The target is the DUF6876 domain-containing protein from Arsenicibacter rosenii.

Target sequence: MTPAEKADHLTKELRRFTGTVTWFRHILFPKYLYTEGVRFLAEEAEAYWLIEMIFAFQTKPVIRNAGYFQAWDLIVHDNKTATLTCENGNCDLVFTHHLTFTDFPLPKVKMFFIHDTLLLTSEY

Starting binder: MSEEERREYRVRVWKELVKALARAIKEAGGDVEEMKRALREIFEEAKRRLDESFLRIFVQRLEAVVDLKGYKFKLRIVDGKLVIEVLPQ

Predicted starting complex, target first:
Amino acid sequence: MTPAEKADHLTKELRRFTGTVTWFRHILFPKYLYTEGVRFLAEEAEAYWLIEMIFAFQTKPVIRNAGYFQAWDLIVHDNKTATLTCENGNCDLVFTHHLTFTDFPLPKVKMFFIHDTLLLTSEY
Amino acid sequence: MSEEERREYRVRVWKELVKALARAIKEAGGDVEEMKRALREIFEEAKRRLDESFLRIFVQRLEAVVDLKGYKFKLRIVDGKLVIEVLPQ
Repeated sequence: MTPAEKADHLTKELRRFTGTVTWFRHILFPKYLYTEGVRFLAEEAEAYWLIEMIFAFQTKPVIRNAGYFQAWDLIVHDNKTATLTCENGNCDLVFTHHLTFTDFPLPKVKMFFIHDTLLLTSEY
Repeated sequence: MSEEERREYRVRVWKELVKALARAIKEAGGDVEEMKRALREIFEEAKRRLDESFLRIFVQRLEAVVDLKGYKFKLRIVDGKLVIEVLPQ
């Protein structure tokens, strides 16, 4: 399977997650939860680091002050760098983090962090 | 080993090393030198189980995680060893 075919397949599989019945905790950040869809993403895209970063960023004042609803967007650039952003519930950009390297297989992914739970946009 | 099996293995290795990192963070209790020692141990385990290209990815990810835990480190691989520079606040 080519990288492009893998990305298309993963994109289609992610859309199947329209809700969750099971929630998971990360050993480094036990206060927070993530959904079945986020777990699938972390396994298939080798992206537990992304979950970990979003959870760890919750200690930053600008993130804590964003409110109960956060939109997290990862954009992977052609040179394998990436930009991870957080917007609050009013679509205000409150945080930007630059990644110097990633092997993340999709050009972009968006997730919501709502009431201490990370979920795919399709699961909202 | 198939591409899928290699991916599953790398994910399993990452999870195991994250558990080791979780223990190391707790045991170090903010002590910079203990954290550096633990990171070198975790790196050596990763080196035994992952090839060179994945080691570079692993170190970048490790750096990001410990930075968010308050350790201002710059991590590099020099001659097959993890070199840790403590950055100013």

All structures here are computer models, and the effects on binding are predicted from them, not measured.

## Step 1: positions 18 and 25

The replacements p.Val18Lys and p.Ile25Tyr both lie in the binder's helix 1. Val18 rests against the target's Leu28, which Ile25 only grazes. Predicted binding drops sharply, and the starting binder remains the working design. The variant has no reliable bound model. A charged lysine probably suits a leucine neighbor poorly, though the bulky tyrosine could also be responsible.

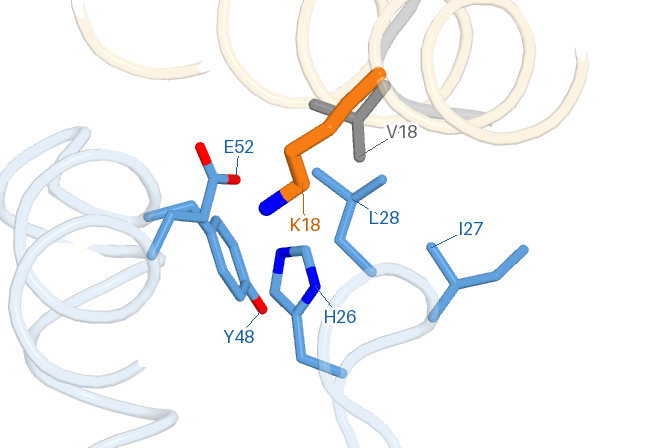
p.Val18Lys overlaid on the earlier pose near target Ile27 and Leu28, with the old side chain gray, the new one orange and target residues blue. Only one of the repeated predictions is pictured each time, with dashes for its possible hydrogen bonds; the text goes by what most predictions agree on, which may be fewer bonds.

## Step 2: positions 7 and 69

Next come p.Arg7Ile and p.Lys69Gly. The binder's Arg7, in helix 1, lies against target Glu44 and Glu46, salt-bridges to Glu44 and hydrogen-bonds to the Glu43 backbone, with the like-charged target Lys6 nearby. Binder Lys69, in helix 3, skims target Leu28. Modelling suggests much poorer binding, with no dependable placement. Isoleucine cannot supply arginine's polar bonds, and glycine may loosen the helix.

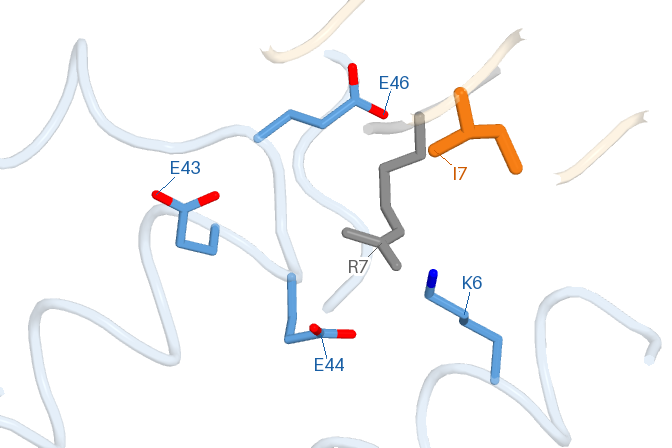
p.Arg7Ile overlaid on the earlier pose, with target Lys6, Glu43, Glu44 and Glu46.

## Step 3: positions 15 and 60

This step pairs p.Lys15Ile with p.Gln60Thr. Binder Lys15, in helix 1, salt-bridges to target Glu43 and leans on Tyr48, close to the target's positive Arg39. Binder Gln60, in helix 3, hydrogen-bonds to target Thr100 and the Phe101 backbone. The predicted call is greatly reduced binding. No trustworthy complex emerges, perhaps because isoleucine lacks the charge or threonine lacks the reach.

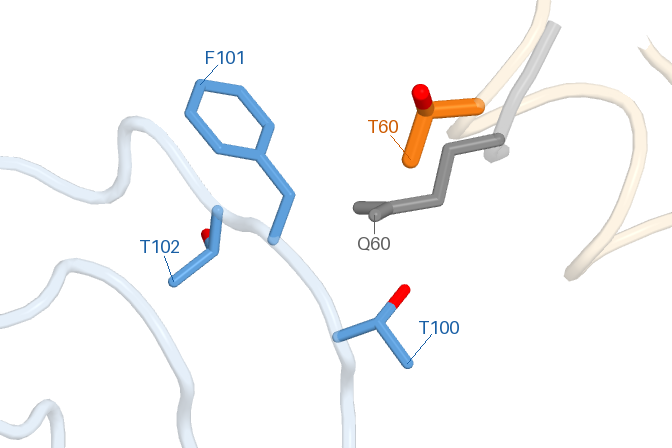
p.Gln60Thr overlaid on the earlier pose, with target Thr100, Phe101 and Thr102.

## Step 4: positions 7 and 15

The replacements p.Arg7Phe and p.Lys15Leu alter the binder residues that form salt bridges with target Glu44 and Glu43, respectively. Incorporating them is expected to reduce affinity severely. The binder's position is uncertain, but offering hydrophobic groups to an acidic patch is a plausible cause.

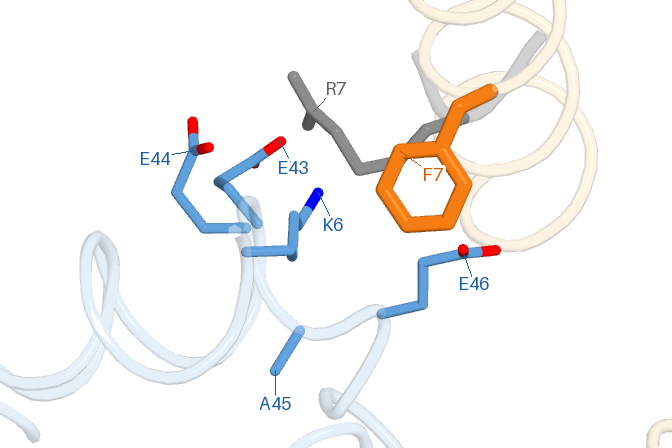
p.Arg7Phe overlaid on the earlier pose, with target Glu43, Glu44 and Glu46.

## Step 5: positions 15 and 25

Here p.Lys15Gln accompanies p.Ile25Phe. The old binder lysine meets target Glu43 and Tyr48, while the isoleucine brushes target Leu28. This binder is predicted to bind far more weakly than the working design, and it finds no convincing pose. Glutamine is polar but neutral, so charge may matter at binder position 15. A large ring at position 25 is another possible cause.

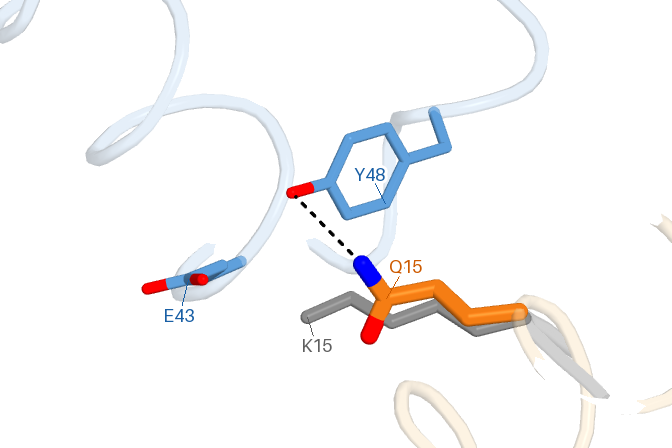
p.Lys15Gln with target Glu43 and Tyr48.

## Step 6: positions 13 and 54

The replacements are p.Val13Ala in helix 1 and p.Phe54Arg in helix 3. Neither old residue keeps steady contact with the target. In predicted binding, the pair is an improvement, and both enter the working design.

Binder Ala13 still makes no lasting contact. Binder Arg54, however, lies against target Glu46, hydrogen-bonds to its backbone and salt-bridges to target Asp103. Elsewhere, binder Lys19 meets target Ile27, and binder Trp14 stops packing against target Glu52. A long polar side chain reaching this acidic site is the likeliest explanation, although the replacements are not tested separately.

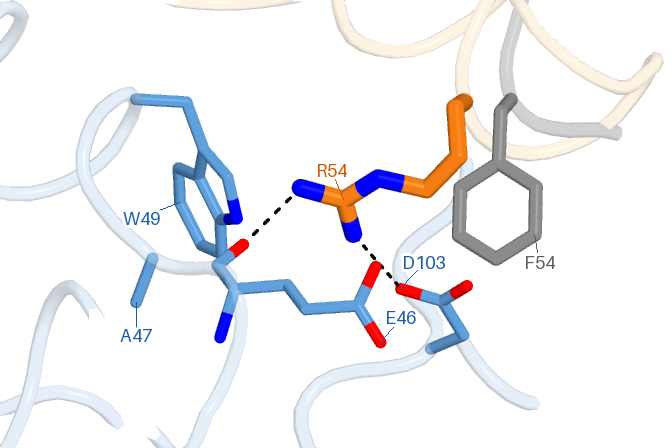
p.Phe54Arg, with the old binder overlaid on the new pose, near target Glu46, Trp49 and Asp103.

## Step 7: positions 22 and 68

This step combines p.Ala22Pro and p.Leu68Lys. Binder Ala22, in helix 1, sits against target Ile27 and Leu28, and binder Leu68, in helix 3, against target Ala56. Computed binding falls steeply, leaving no credible bound arrangement. Proline lacks the backbone NH that a helix needs, and lysine brings charge to a nonpolar surface, so either could do the damage.

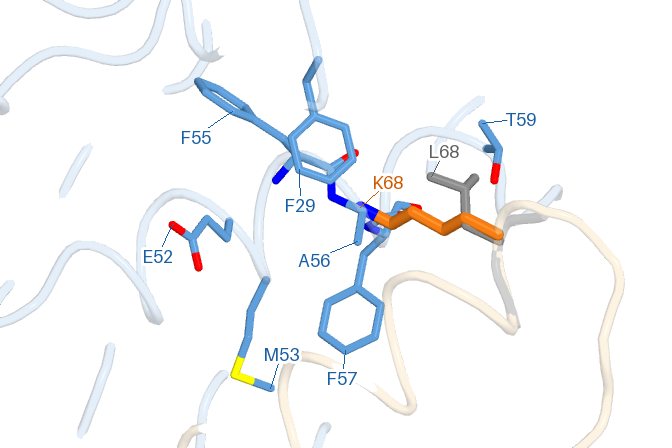
p.Leu68Lys overlaid on the earlier pose, with target Phe29, Ala56 and Thr59.

## Step 8: positions 18 and 53

Now p.Val18Ile joins p.Ser53Met. Binder Val18 touches target Leu28, while binder Ser53, in helix 3, touches target Phe101 and hydrogen-bonds to Asp103. The calculation suggests far poorer binding, and the complex cannot be modelled reliably. Methionine gives up serine's hydroxyl, and both new side chains are larger, so a lost bond or crowding may be involved.

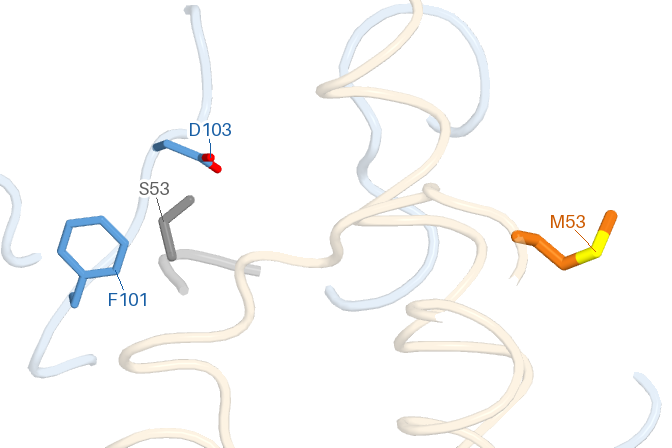
p.Ser53Met overlaid on the earlier pose, with target Phe101 and Asp103.

## Step 9: positions 7 and 57

The replacements are p.Arg7Tyr and p.Ile57Leu. Binder Arg7 engages target Glu43, Glu44 and Glu46, and binder Ile57, in helix 3, nestles against target Trp49, Phe101 and Thr102. The prediction is a large reduction in binding, with no secure pose. Losing arginine's charge is the more drastic change, although leucine's different branching cannot be ruled out.

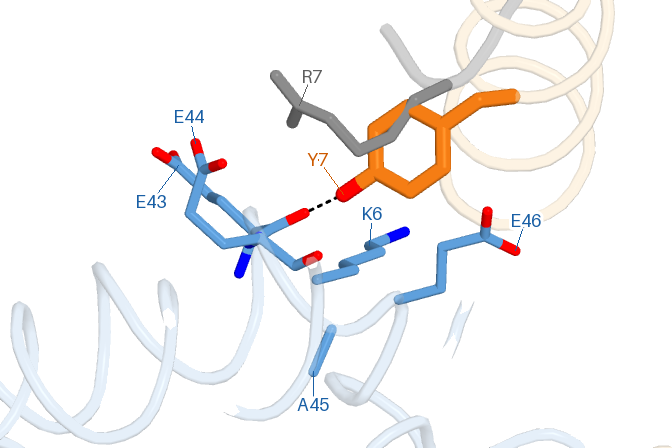
p.Arg7Tyr with target Glu43, Glu44 and Glu46.

## Step 10: positions 69 and 74

This step makes p.Lys69Phe in helix 3 and p.Lys74Arg in strand 1. Neither lysine holds a steady target contact in the working design. Incorporating them is expected to boost affinity greatly, and both are carried forward.

Binder Phe69 only grazes target Leu28, and binder Arg74 makes no steady contact. Along helix 3, binder Gln60 gains contact with target Leu99 and a hydrogen bond to the Thr100 backbone, and binder Ala64 meets target Phe57. Binder Lys19, Ala22 and Leu68 lose contact with target Ile27, Leu28 and Ala56, respectively. The helix may sit better, but the new side chains' own contacts do not explain so large a gain.

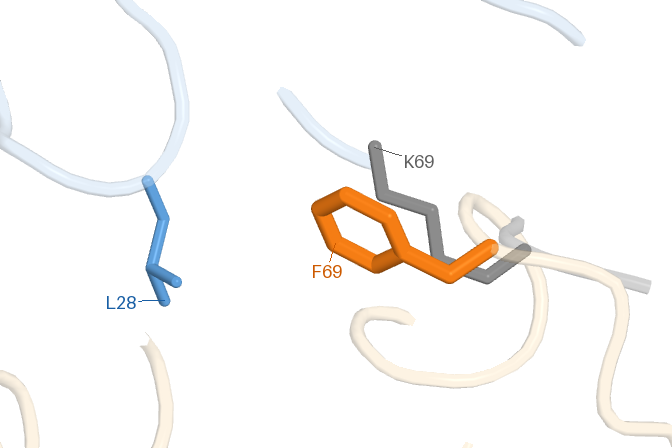
p.Lys69Phe with target Leu28.

## Step 11: positions 14 and 25

Here p.Trp14Lys comes with p.Ile25Arg. Binder Trp14, in helix 1, packs against target Trp49 and hydrogen-bonds to Glu52, while binder Ile25 hardly reaches target Leu28. This binder is predicted to bind much more weakly than the working design, and its placement is unresolved. Tryptophan offers both a broad ring and a hydrogen-bond donor, a combination lysine probably cannot replace. The arginine may also contribute.

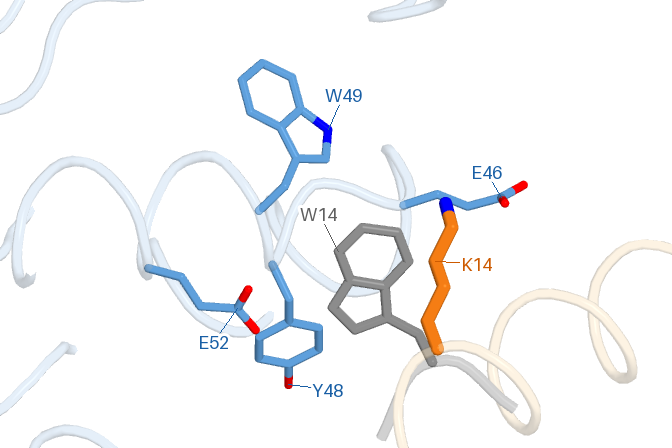
p.Trp14Lys with target Tyr48, Trp49 and Glu52.

## Step 12: positions 7 and 56

The pair is p.Arg7Met and p.Arg56Gln. Binder Arg7 bonds to target Glu44 and the Glu43 backbone, and binder Arg56, in helix 3, lies against target Phe101. In predicted binding, this is a large setback.

Binder Met7 still touches target Glu44 and Glu46 but forms neither polar bond, and binder Gln56 has no steady partner. Binder Gln60 loses target Leu99 and the Thr100 backbone, and binder Val11 loses target Glu43, while binder Ala22 regains target Leu28. Packing alone seems insufficient at position 7, though the loss at position 56 may matter too.

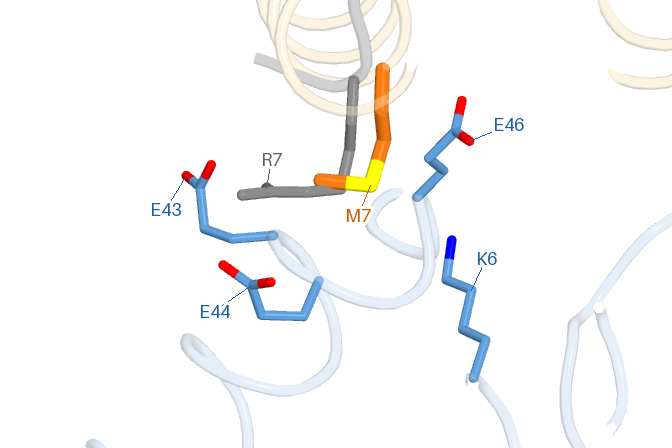
p.Arg7Met with target Glu43, Glu44 and Glu46.

## Step 13: positions 13 and 54

This step tries p.Ala13Val and p.Arg54His. Binder Ala13 has no regular target partner, whereas binder Arg54 salt-bridges to target Glu46 and Asp103 and hydrogen-bonds to the Glu46 backbone. Modelled binding drops a long way.

Neither new residue holds a contact. Binder Ile57 also loses target Thr102, and binder Gln60 loses target Leu99 and the Thr100 backbone. Histidine is probably too short and rigid to reach the acidic site, although the restored valine remains a possible factor.

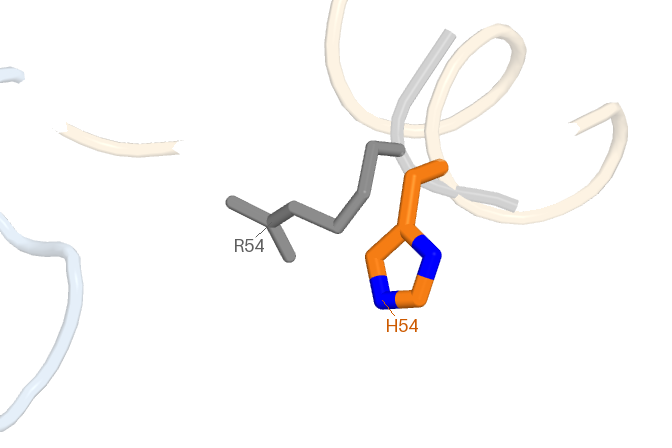
p.Arg54His, with the old binder overlaid on the new pose and no target residue near enough to draw.

## Step 14: positions 61 and 68

Both p.Arg61Met and p.Leu68Ala lie in helix 3. Binder Arg61 packs against target Trp49 and Met53 and salt-bridges to Glu52, while binder Leu68 touches target Phe29 and Thr59. The models suggest better binding, and both replacements join the working design.

Binder Met61 lies against target Trp49 and Glu52 without the salt bridge. Binder Ala68 keeps leucine's partners and adds target Ala56. Binder Lys15 gains a hydrogen bond to target Tyr48, binder Leu21 meets target Leu28, and binder Ala64 meets target Met53, while binder Val11 loses target Glu43. Smaller nonpolar side chains may together allow a closer fit.

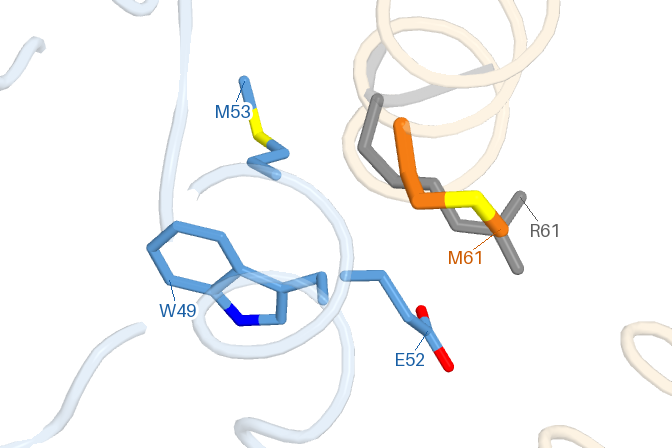
p.Arg61Met with target Trp49, Glu52 and Met53.

## Step 15: positions 8 and 54

Next are p.Glu8Lys and p.Arg54Lys. Binder Glu8, in helix 1, has no steady target contact. Binder Arg54 touches target Glu46 and Asp103, hydrogen-bonding to the former's backbone and salt-bridging to the latter. The predicted call is essentially unchanged binding, so the working design stands.

Binder Lys54 trades the backbone bond for a salt bridge to target Glu46 and keeps the one to Asp103, apparently a fair exchange. Binder Lys8 finds no partner, and binder Glu4 comes near the like-charged target Glu44.

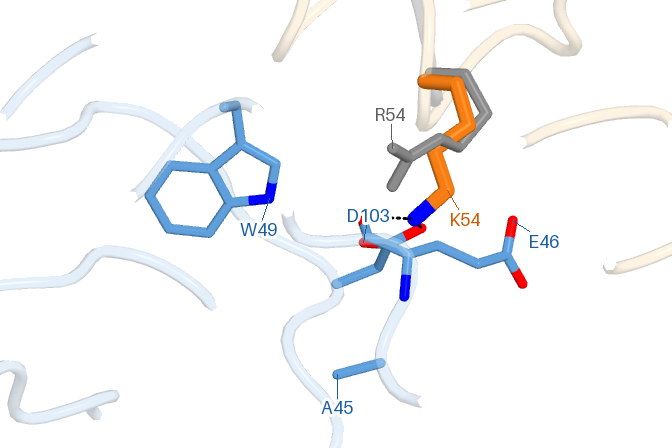
p.Arg54Lys with target Glu46, Trp49 and Asp103.

## Step 16: positions 54 and 57

Here p.Arg54Gln accompanies p.Ile57Ser. Binder Arg54 engages target Glu46 and Asp103, and binder Ile57 touches target Trp49, Phe101, Thr102 and Asp103. Incorporating them is expected to leave affinity about the same, and neither is kept.

Binder Gln54 retains only the bond to the target's Glu46 backbone, and binder Ser57 touches only target Trp49. Binder Ser53 gains a hydrogen bond to target Asp103, and binder Trp14 meets target Tyr48, which may compensate. Meanwhile, binder Arg10 stops packing against target Glu46, and binder Lys15 loses its hydrogen bond to target Tyr48. Positive charge thus appears dispensable at position 54 in this setting.

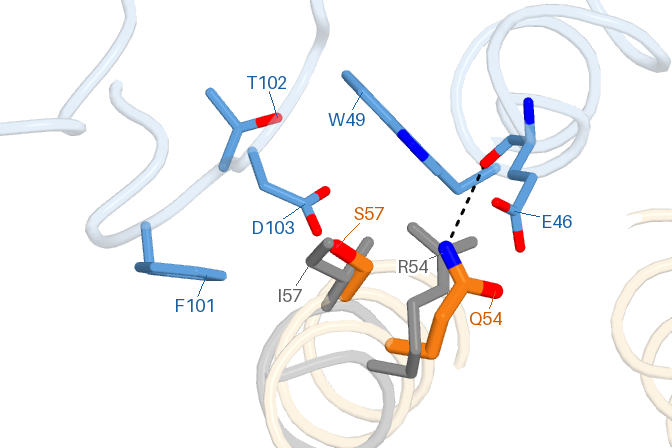
p.Ile57Ser and p.Arg54Gln with target Glu46, Trp49, Phe101 and Asp103.

## The resulting design

The best design comes from step 14 and carries p.Val13Ala, p.Phe54Arg, p.Arg61Met, p.Leu68Ala, p.Lys69Phe and p.Lys74Arg. Its interface is modelled with confidence, and it is predicted to bind far better than the starting binder.

Final binder: MSEEERREYRVRAWKELVKALARAIKEAGGDVEEMKRALREIFEEAKRRLDESRLRIFVQMLEAVVDAFGYKFRLRIVDGKLVIEVLPQ

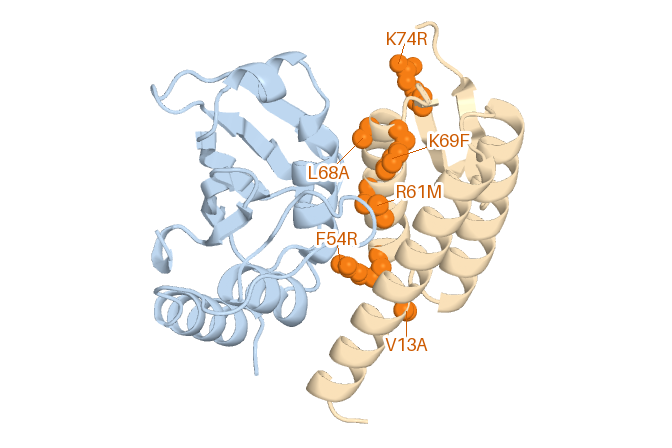
The final complex, with the target pale blue, the binder pale orange and side chains that differ from the start as orange spheres.

## What the target wants

On binder helix 1, the predictions favor positive Arg7, Arg10 and Lys15 facing target Glu44, Glu46 and Glu43, respectively. They also favor keeping binder Trp14 against target Trp49 and Glu52, and compact nonpolar side chains at binder positions 18 and 22 beside target Ile27 and Leu28.

On helix 3, binder position 54 suits a long polar side chain that reaches target Glu46: arginine, lysine or glutamine. Binder Gln60 supplies hydrogen bonds to target Thr100 and Phe101. Nonpolar binder Met61, Ala64, Ala68 and Phe69 cover the target surface around Trp49, Met53, Phe57 and Phe29, while binder position 57 can tolerate serine.

The predictions disfavor removing the charge at binder positions 7 or 15, and placing phenylalanine or histidine at 54, lysine at 14, 18 or 68, proline at 22, or bulkier residues at 25 or 53. Every step changes a pair of residues, so each preference remains an inference.